# Side-chain changes at a nanobody interface with an NTF2-family protein

A loop proline, flanked by helical histidines and arginines and by the backbone of neighboring loops, marked the binding site on the target, a nuclear transport factor 2 (NTF2) family protein from Actinomycetes. A nanobody (VHH) against this site was mutated in steps, each made on the best design so far, the current lead, and compared with it. All structures and binding effects described here were computed, not measured.

Target sequence: MYRMIVRRIVRSAFAALSRGELSMLDQMSVDVHHSFPSDGALGGERHTRADLAAWFHRLHRLLPGLQFQVHAIAVDGWPWDTTIGVEWTDTAVLLDGGPYTNNGAHILRMRWGKIISLHAYVHDVAVIDDALARVAATGVDEATAPPIVTAPTVVGAR

Starting nanobody sequence: QVQLQESGGGLVQAGGSLRLSCAVSGSFLSIINMGWYRQAPGKQREFVASISYLGDPLYRDSVKGRFTISRDNAKNTVYLQMNSLKPEDTAVYYCNARLKDDDDDGEIYAYWGQGTQVTVSS

Predicted structure:
Amino acid sequence: MYRMIVRRIVRSAFAALSRGELSMLDQMSVDVHHSFPSDGALGGERHTRADLAAWFHRLHRLLPGLQFQVHAIAVDGWPWDTTIGVEWTDTAVLLDGGPYTNNGAHILRMRWGKIISLHAYVHDVAVIDDALARVAATGVDEATAPPIVTAPTVVGAR
Amino acid sequence: QVQLQESGGGLVQAGGSLRLSCAVSGSFLSIINMGWYRQAPGKQREFVASISYLGDPLYRDSVKGRFTISRDNAKNTVYLQMNSLKPEDTAVYYCNARLKDDDDDGEIYAYWGQGTQVTVSS
């Protein structure tokens, strides 16, 4: 029951993301930890839901119509500590009109229905950075902007 | 069938303004992104502006501050307000939409309008 519910939520979130929606942010903690493997505008790490939202907005601006095809979802653990693995292929037609595709995975951690971490891993990081260079060549400066990053919050340090 | 219809082109003096419109009609599930490209004679088609489903605009740098893209989701229509027009903005402007039609294959397709001529005289 629980694991089947989690799988359905994850499939729904990736389908919503493929439609350019951000409803999955409602299930993320305020201090969610996110990373994406790029040396460019989509790289780095976020430690707040607000910065992750900004990152998703940038994603949809730079890679419009990015589609996620989910191949497998693994769910392990309990409602208070759940690990989720998602394997996918993403595809797009970039702003230059040419194709983009890559293969990747996400590892998510969830506690009591909130996603507390979301880490992306891709087969080929150079493909992502090449895609950003292609977008930049269309005259879009944001594709070369610094990544949206935040420093970790040091909890309990005084 | 999905169709895109542009309107609002014309001849204008440098420094003038035009507003382009593009309506999407036909049978489709959802629109992911809408935008504008342009092509001058002898040149390649180039990106001008786009707007996401969430309403986030993106512009080529050369039109930032002069052009404003917006959309009316209820009418499936995108607009391009072009101010401070320059002779180098002269081109055929093409509407583009990335959308999921009512095909069950789950793919996003790009659709193009027929184009509208914008001519800016010096």
């Amino acid at each position: 029951m629980y694991r089947m519910i989690v799988r359905r939520i994850v499939r729904s979130a990736f389908a919503a993301l493929s439609r350019g929606e951000l409803s999955m942010l409602d299930q993320m903690s305020v201090d969610v930890h996110h990373s994406f493997p790029s040396d460019g505008a989509l790289g780095g790490e976020r430690h707040t839901r607000a910065d992750l939202a900004a990152w998703f907005h940038r994603l949809h601006r730079l890679l419009p119509g990015l589609q996620f095809q989910v191949h497998a979802i693994a769910v392990d653990g309990w409602p208070w500590d759940t690990t989720i693995g998602v394997e996918w292929t993403d595809t797009a037609v970039l702003l230059d009109g040419g194709p983009y595709t890559n293969n990747g995975a996400h590892i998510l951690r969830m506690r009591w229905g909130k996603i507390i971490s979301l880490h992306a891993y891709v087969h080929d990081v150079a493909v992502i950075d090449d895609a950003l260079a292609r977008v930049a060549a269309t005259g879009v400066d944001e594709a070369t902007a610094p990544p949206i990053v935040t420093a970790p919050t040091v909890v309990g340090a005084r | 069938q999905v169709q895109l219809q542009e309107s609002g082109g014309g001849l204008v003096q440098a420094g003038g303004s035009l507003r382009l419109s593009c309506a999407v009609s036909g049978s489709f599930l959802s629109i992911i992104n809408m935008g504008w490209y342009r092509q001058a004679p002898g040149k390649q088609r180039e990106f001008v502006a786009s707007i996401s489903y969430l309403g986030d605009p993106l512009y080529r740098d050369s039109v930032k501050g002069r052009f404003t893209i917006s959309r009316d989701n209820a009418k499936n229509t995108v607009y391009l307000q072009m101010n401070s027009l320059k002779p180098e903005d002269t081109a055929v402007y093409y509407c583009n939409a990335r959308l999921k039609d009512d095909d069950d294959d789950g793919e996003i397709y790009a659709y193009w309008g027929q184009g509208t001529q914008v001519t800016v005289s010096s």

Residues were numbered sequentially along each chain, not by an antibody scheme. In the starting model, binder N33 and R98 lay against that proline, target P64. In CDR2, binder D56 hydrogen-bonded to target H57 and formed a salt bridge with target R61. The framework also took part: binder F47 rested on target L95 and V140, while binder Y37, R60 and D61 hydrogen-bonded to the target backbone.

## CDR3 beside the proline loop

In step 1, the paired mutations R98V and G106P likely favored complex formation, according to the prediction. Binder R98 had rested on target P64 and donated hydrogen bonds to the backbone of target V93 and L94, whereas V98 made no persistent contact. Binder position 106 grazed target Q67 as either glycine or proline, and binder I32 stopped packing against target R19.

Contacts were only lost, so they did not explain the gain. Valine may have spared the cost of partly burying a charge, or proline may have stiffened CDR3, but neither was tested alone. Both mutations were carried forward.

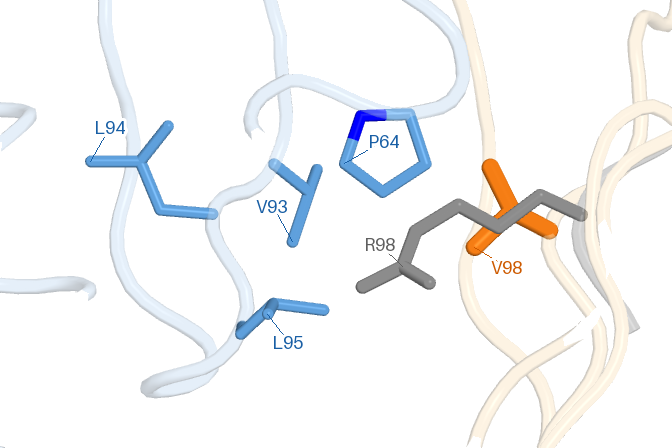
Binder R98V near target P64, V93, L94 and L95, with the old side chain in gray, the new one in orange and target residues in blue. Dashes in these pictures mark polar contacts in a single prediction; some don't hold up in repeat predictions, and the text doesn't count them.

## CDR1 and the tip of CDR2

For N33F with L54T, in step 2, the predicted effect on binding was strongly unfavorable. In the current lead, binder N33 in CDR1 sat against target P64, and binder L54 in CDR2 against target G20 and L22. The variant could not be placed reliably on the target. A phenyl ring may have crowded the proline, or the shorter, polar threonine may have given up hydrophobic contact. The pair was discarded.

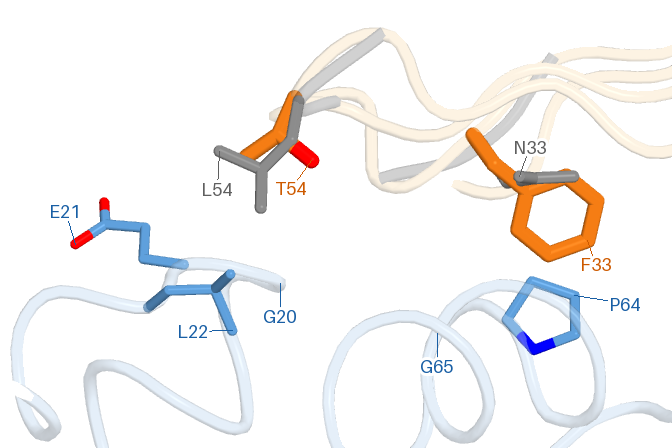
Binder L54T and N33F, with the variant superimposed on the earlier design's pose, near target G20, E21, L22, P64 and G65.

Modeling suggested that, upon Y53W in step 3, the binder lost affinity for the target. The CDR2 tyrosine had only brushed target R19 and E21, and tryptophan kept no lasting contact at all. The larger ring probably fitted poorly beside these charged residues, and the current lead stood.

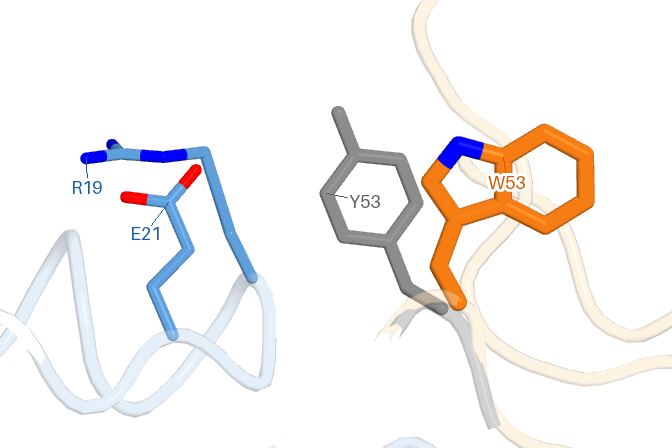
Binder Y53W beside target R19 and E21.

In the step 4 variant, carrying I32V and L54A, the binder's predicted hold on the target was much weaker. Binder I32 in CDR1 had made only glancing contact with target S18, G65 and Q67, whereas binder L54 had been seated against target G20 and L22. No dependable binding orientation emerged, and neither mutation was kept. The parallel with step 2 suggested a need for the leucine's hydrophobic reach, although L54 was never changed alone.

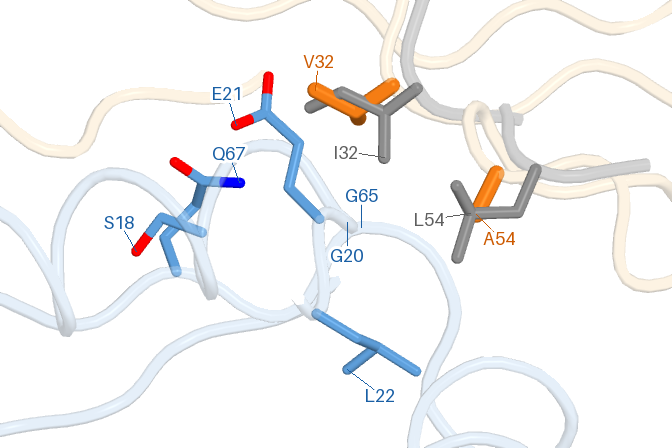
Binder L54A and I32V with target S18, G20, E21, L22, G65 and Q67.

When Y53Q and D56S were applied to CDR2 in step 5, binding was expected to weaken sharply. Binder Q53 stayed peripheral, skimming target S18 and R19 instead of R19 and E21. Binder D56 had hydrogen-bonded to target H57 and lain against H57 and R61, and serine preserved none of this. Elsewhere, binder N33, L54 and I108 came away from target P64, L22 and Q67, respectively, while binder I32, L58 and V98 settled on target Q67, L95 and V93. Removing a carboxylate from a basic patch was a plausible cause, though not an isolated one. The variant was dropped.

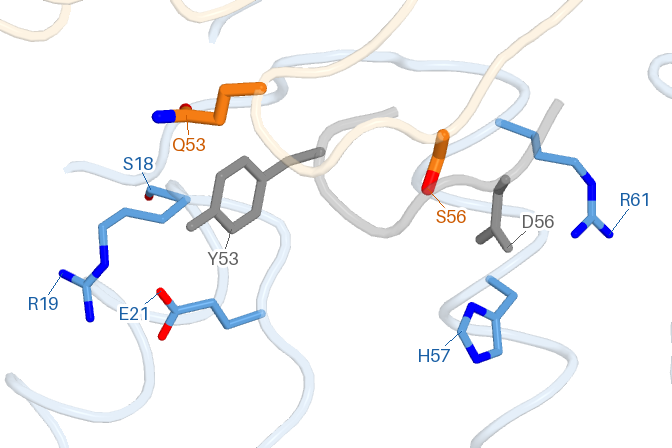
Binder D56S and Y53Q with target S18, R19, E21, H57 and R61.

In step 6, I32V together with Y53W appeared to compromise modeled binding. Binder V32 nestled against target G65, which isoleucine had only grazed, but binder W53 again lost the tyrosine's light contacts with target R19 and E21. The outcome resembled that of Y53W alone, so valine offered no evident rescue, and the current lead was retained.

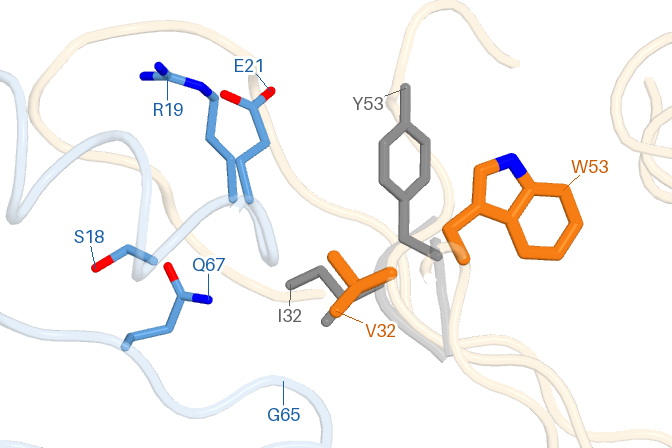
Binder I32V and Y53W with target S18, R19, E21, G65 and Q67.

Y53A, in step 7, was predicted to favor complex formation. Where tyrosine had skirted target R19 and E21, the alanine methyl group fitted against target G20. Because glycine has no side chain, a small partner can come close to its backbone, and this may have let CDR2 sit more snugly. Y53A joined R98V and G106P in the current lead.

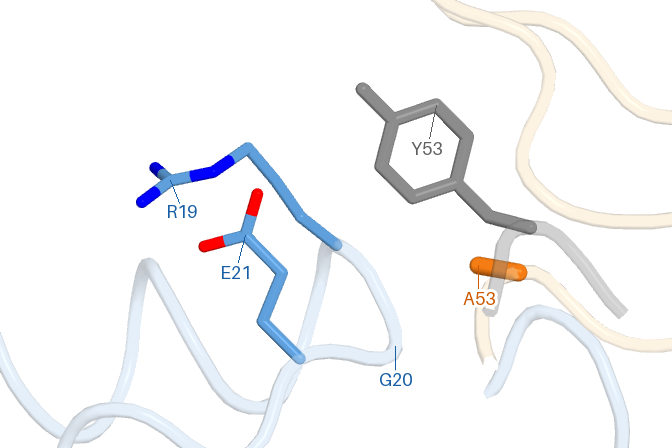
Binder Y53A with target R19, G20 and E21.

## The CDRs along the target's basic helix and proline loop

The computed effect of I32K with P106N, in step 8, was strongly unfavorable to binding. Binder I32 had lightly touched target S18, R19, G65 and Q67, and binder P106 had brushed Q67. Neither replacement held a stable contact, and binder A53, L54 and D61 lost their packing with target G20, E21 and G139, respectively. Lysine may have been repelled by target R19, or removing the proline may have loosened CDR3. Neither mutation was adopted.

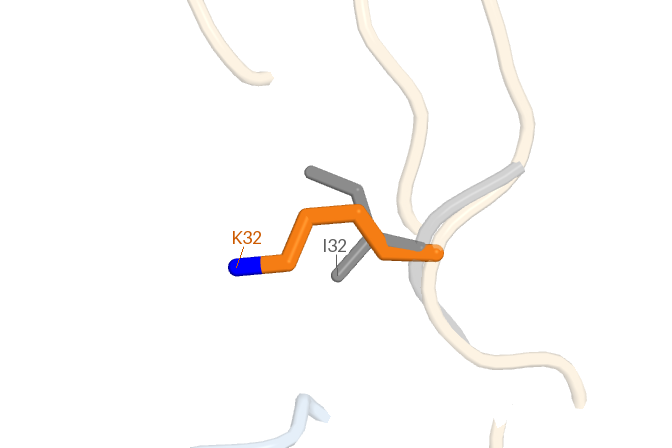
Binder I32K, with the old binder superimposed on the new pose and no target residue near enough to draw.

Modeling of step 9 suggested that, upon D56Y and I108F, the binder lost much of its affinity. In the current lead, binder D56 had a hydrogen bond to target H57 and a salt bridge to target R61, while binder I108 in CDR3 lay across target G65 and Q67. The variant yielded no trustworthy model of the complex and was set aside. As in step 5, loss of the acidic side chain was a reasonable suspect, but either aromatic ring could also have been too bulky.

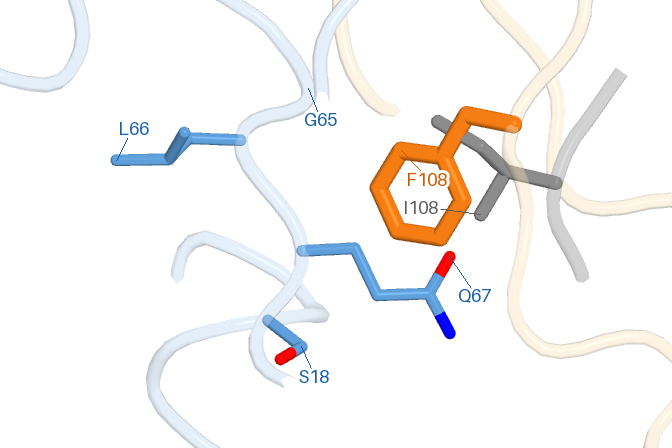
Binder I108F with target S18, G65, L66 and Q67.

In the N33L variant of step 10, the binder's modeled hold on the target was far weaker. Leucine still met target P64, as asparagine had, but binder L54 parted from target H60 and binder I108 from target G65. A hydrophobic residue might seem a natural partner for proline, yet the compact, polar amide may have been better at keeping the surrounding loops in position. N33 was retained.

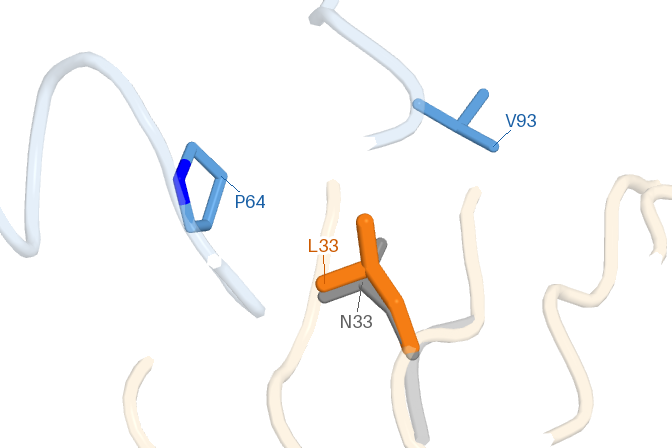
Binder N33L near target P64 and V93, with the old binder superimposed on the new pose.

When S52N was applied in step 11, binding was expected to persist essentially unchanged. The CDR2 serine had scarcely reached target H60, whereas asparagine hydrogen-bonded to its backbone. However, binder A53 no longer rested on target G20. The gain and loss may have offset each other, and the mutation was not taken up.

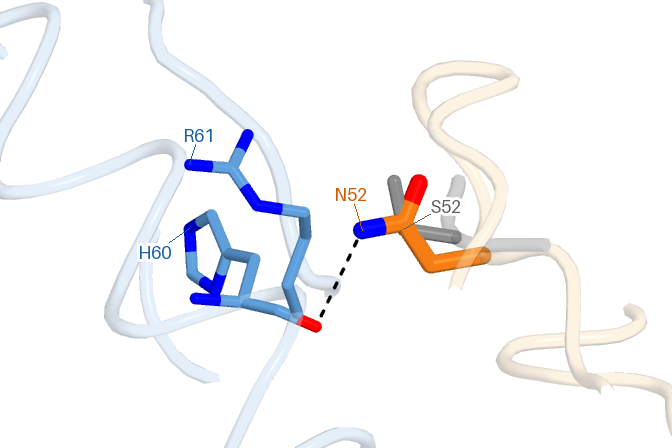
Binder S52N beside target H60 and R61.

In step 12, I108V appeared to be about neutral for predicted binding. The shorter CDR3 side chain stayed against target Q67 but gave up target G65, implying that the latter contact contributed little. The current lead kept isoleucine.

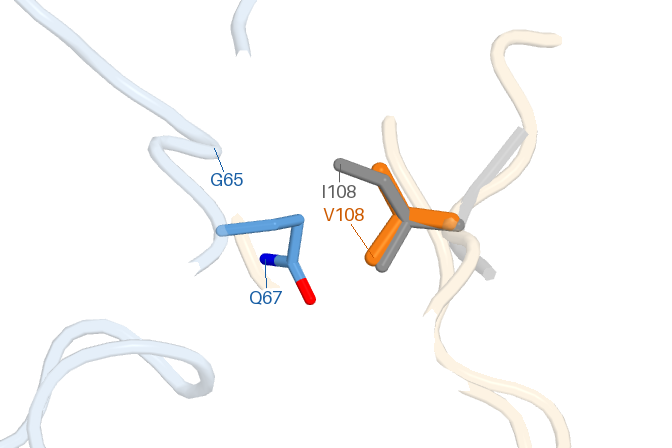
Binder I108V beside target G65 and Q67.

## The hydrophobic patch and its neighboring loops

L58V, in step 13, was predicted to disfavor complex formation strongly. At the end of CDR2, both leucine and valine lay against target R61 and V140, so the local contacts did not explain the loss. Farther away, binder F47 and I108 gained contact with target T138 and A92, while binder A53 and D61 lost packing with target G20 and G139. The shorter, beta-branched valine may have reached its partners only by shifting the whole nanobody. L58 stayed.

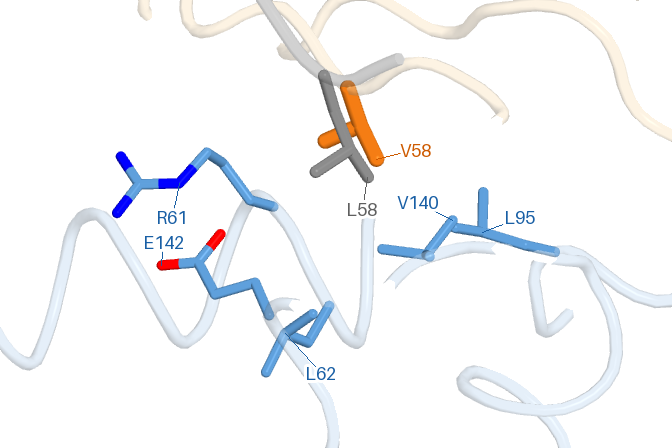
Binder L58V among target R61, L62, L95, V140 and E142.

For P57D with I108Y, in step 14, the computed effect on binding was highly unfavorable. Binder position 57 in CDR2 grazed target R61 before and after, forming no salt bridge. Binder Y108 kept target Q67, left G65 and hydrogen-bonded to the backbone of V93, and binder K100 came to rest on target R19. Meanwhile, binder Y37 lost its hydrogen bond to target L95, and binder A53 and L54 separated from target G20 and H60. Either a more flexible CDR2 or the bulky tyrosine could have displaced the interface. The pair was rejected.

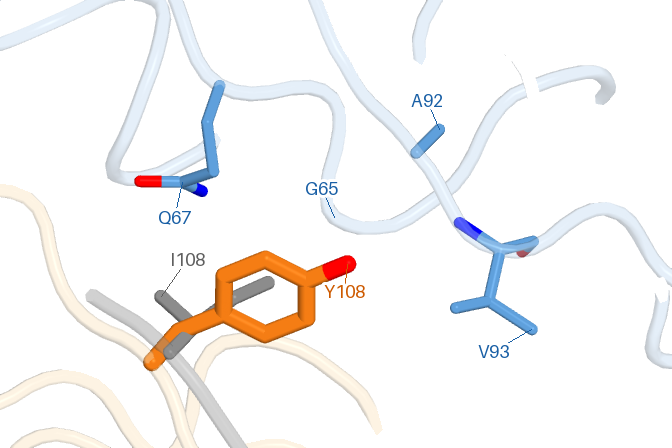
Binder I108Y with target G65, Q67, A92 and V93.

Modeling suggested that, upon N33I in step 15, the binder suffered a large loss of affinity. The CDR1 contact with target P64 survived, but binder A53 left target G20 and binder D56 lost its salt bridge to target R61. As with leucine, a larger hydrophobic side chain here seemed to disturb CDR2, and the current lead was unchanged.

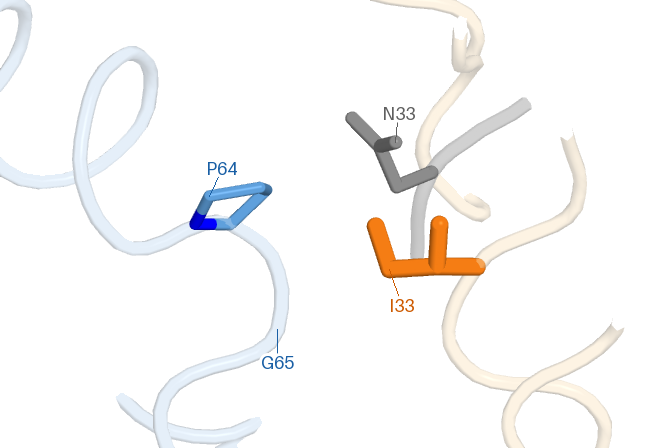
Binder N33I beside target P64 and G65.

In the I108H variant of step 16, the binder's predicted hold on the target was about the same. Isoleucine had covered target G65 and Q67, whereas histidine made no sustained contact. This CDR3 packing therefore seemed dispensable, although the mutation offered no gain and was not kept.

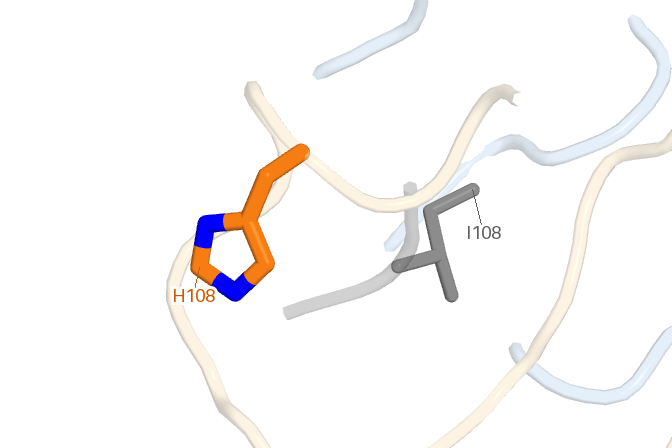
Binder I108H, with the old binder superimposed on the new pose and no target residue close enough to show.

## The interface as a whole

The best design came from step 7 and carried Y53A, R98V and G106P. It was predicted to bind far better than the starting nanobody, and its interface was modeled with confidence.

Final nanobody sequence: QVQLQESGGGLVQAGGSLRLSCAVSGSFLSIINMGWYRQAPGKQREFVASISALGDPLYRDSVKGRFTISRDNAKNTVYLQMNSLKPEDTAVYYCNAVLKDDDDDPEIYAYWGQGTQVTVSS

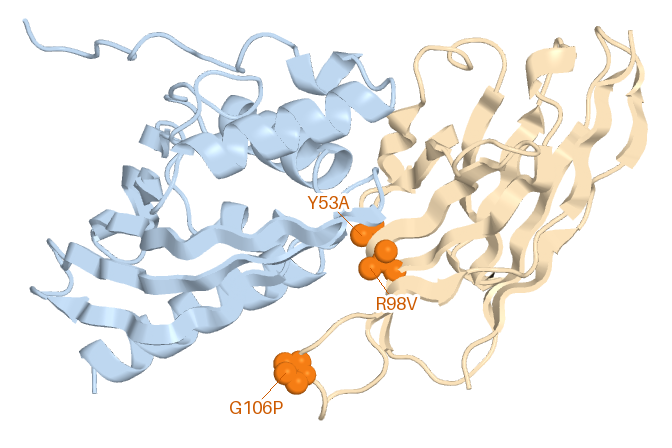
The whole final complex, with the target in pale blue, the binder in pale orange and the side chains that differ from the start as orange spheres.

The predictions favored an interface carried largely by CDR2. This meant a small side chain at binder position 53 against target G20, and a full-length leucine at binder position 58 against target R61 and V140. Paired mutations also pointed, less firmly, to binder L54 against target E21, L22, H57 and H60, and to the acidic binder D56 beside target H57 and R61. In CDR1, asparagine was preferred at position 33, facing target P64. In CDR3, V98 and P106 were favored as a pair, while position 108 accepted isoleucine, valine or histidine. Framework Y37, F47, R60 and D61 engaged target L95 and the stretch from T138 to D141, but were never varied.

The predictions argued against tryptophan at binder position 53, larger hydrophobic residues at 33 and valine at 58. More tentatively, they disfavored shortening L54, replacing D56 or placing phenylalanine or tyrosine at 108. Overall, they favored a closely seated CDR2 over added bulk or new hydrogen bonds gained at the expense of existing contacts.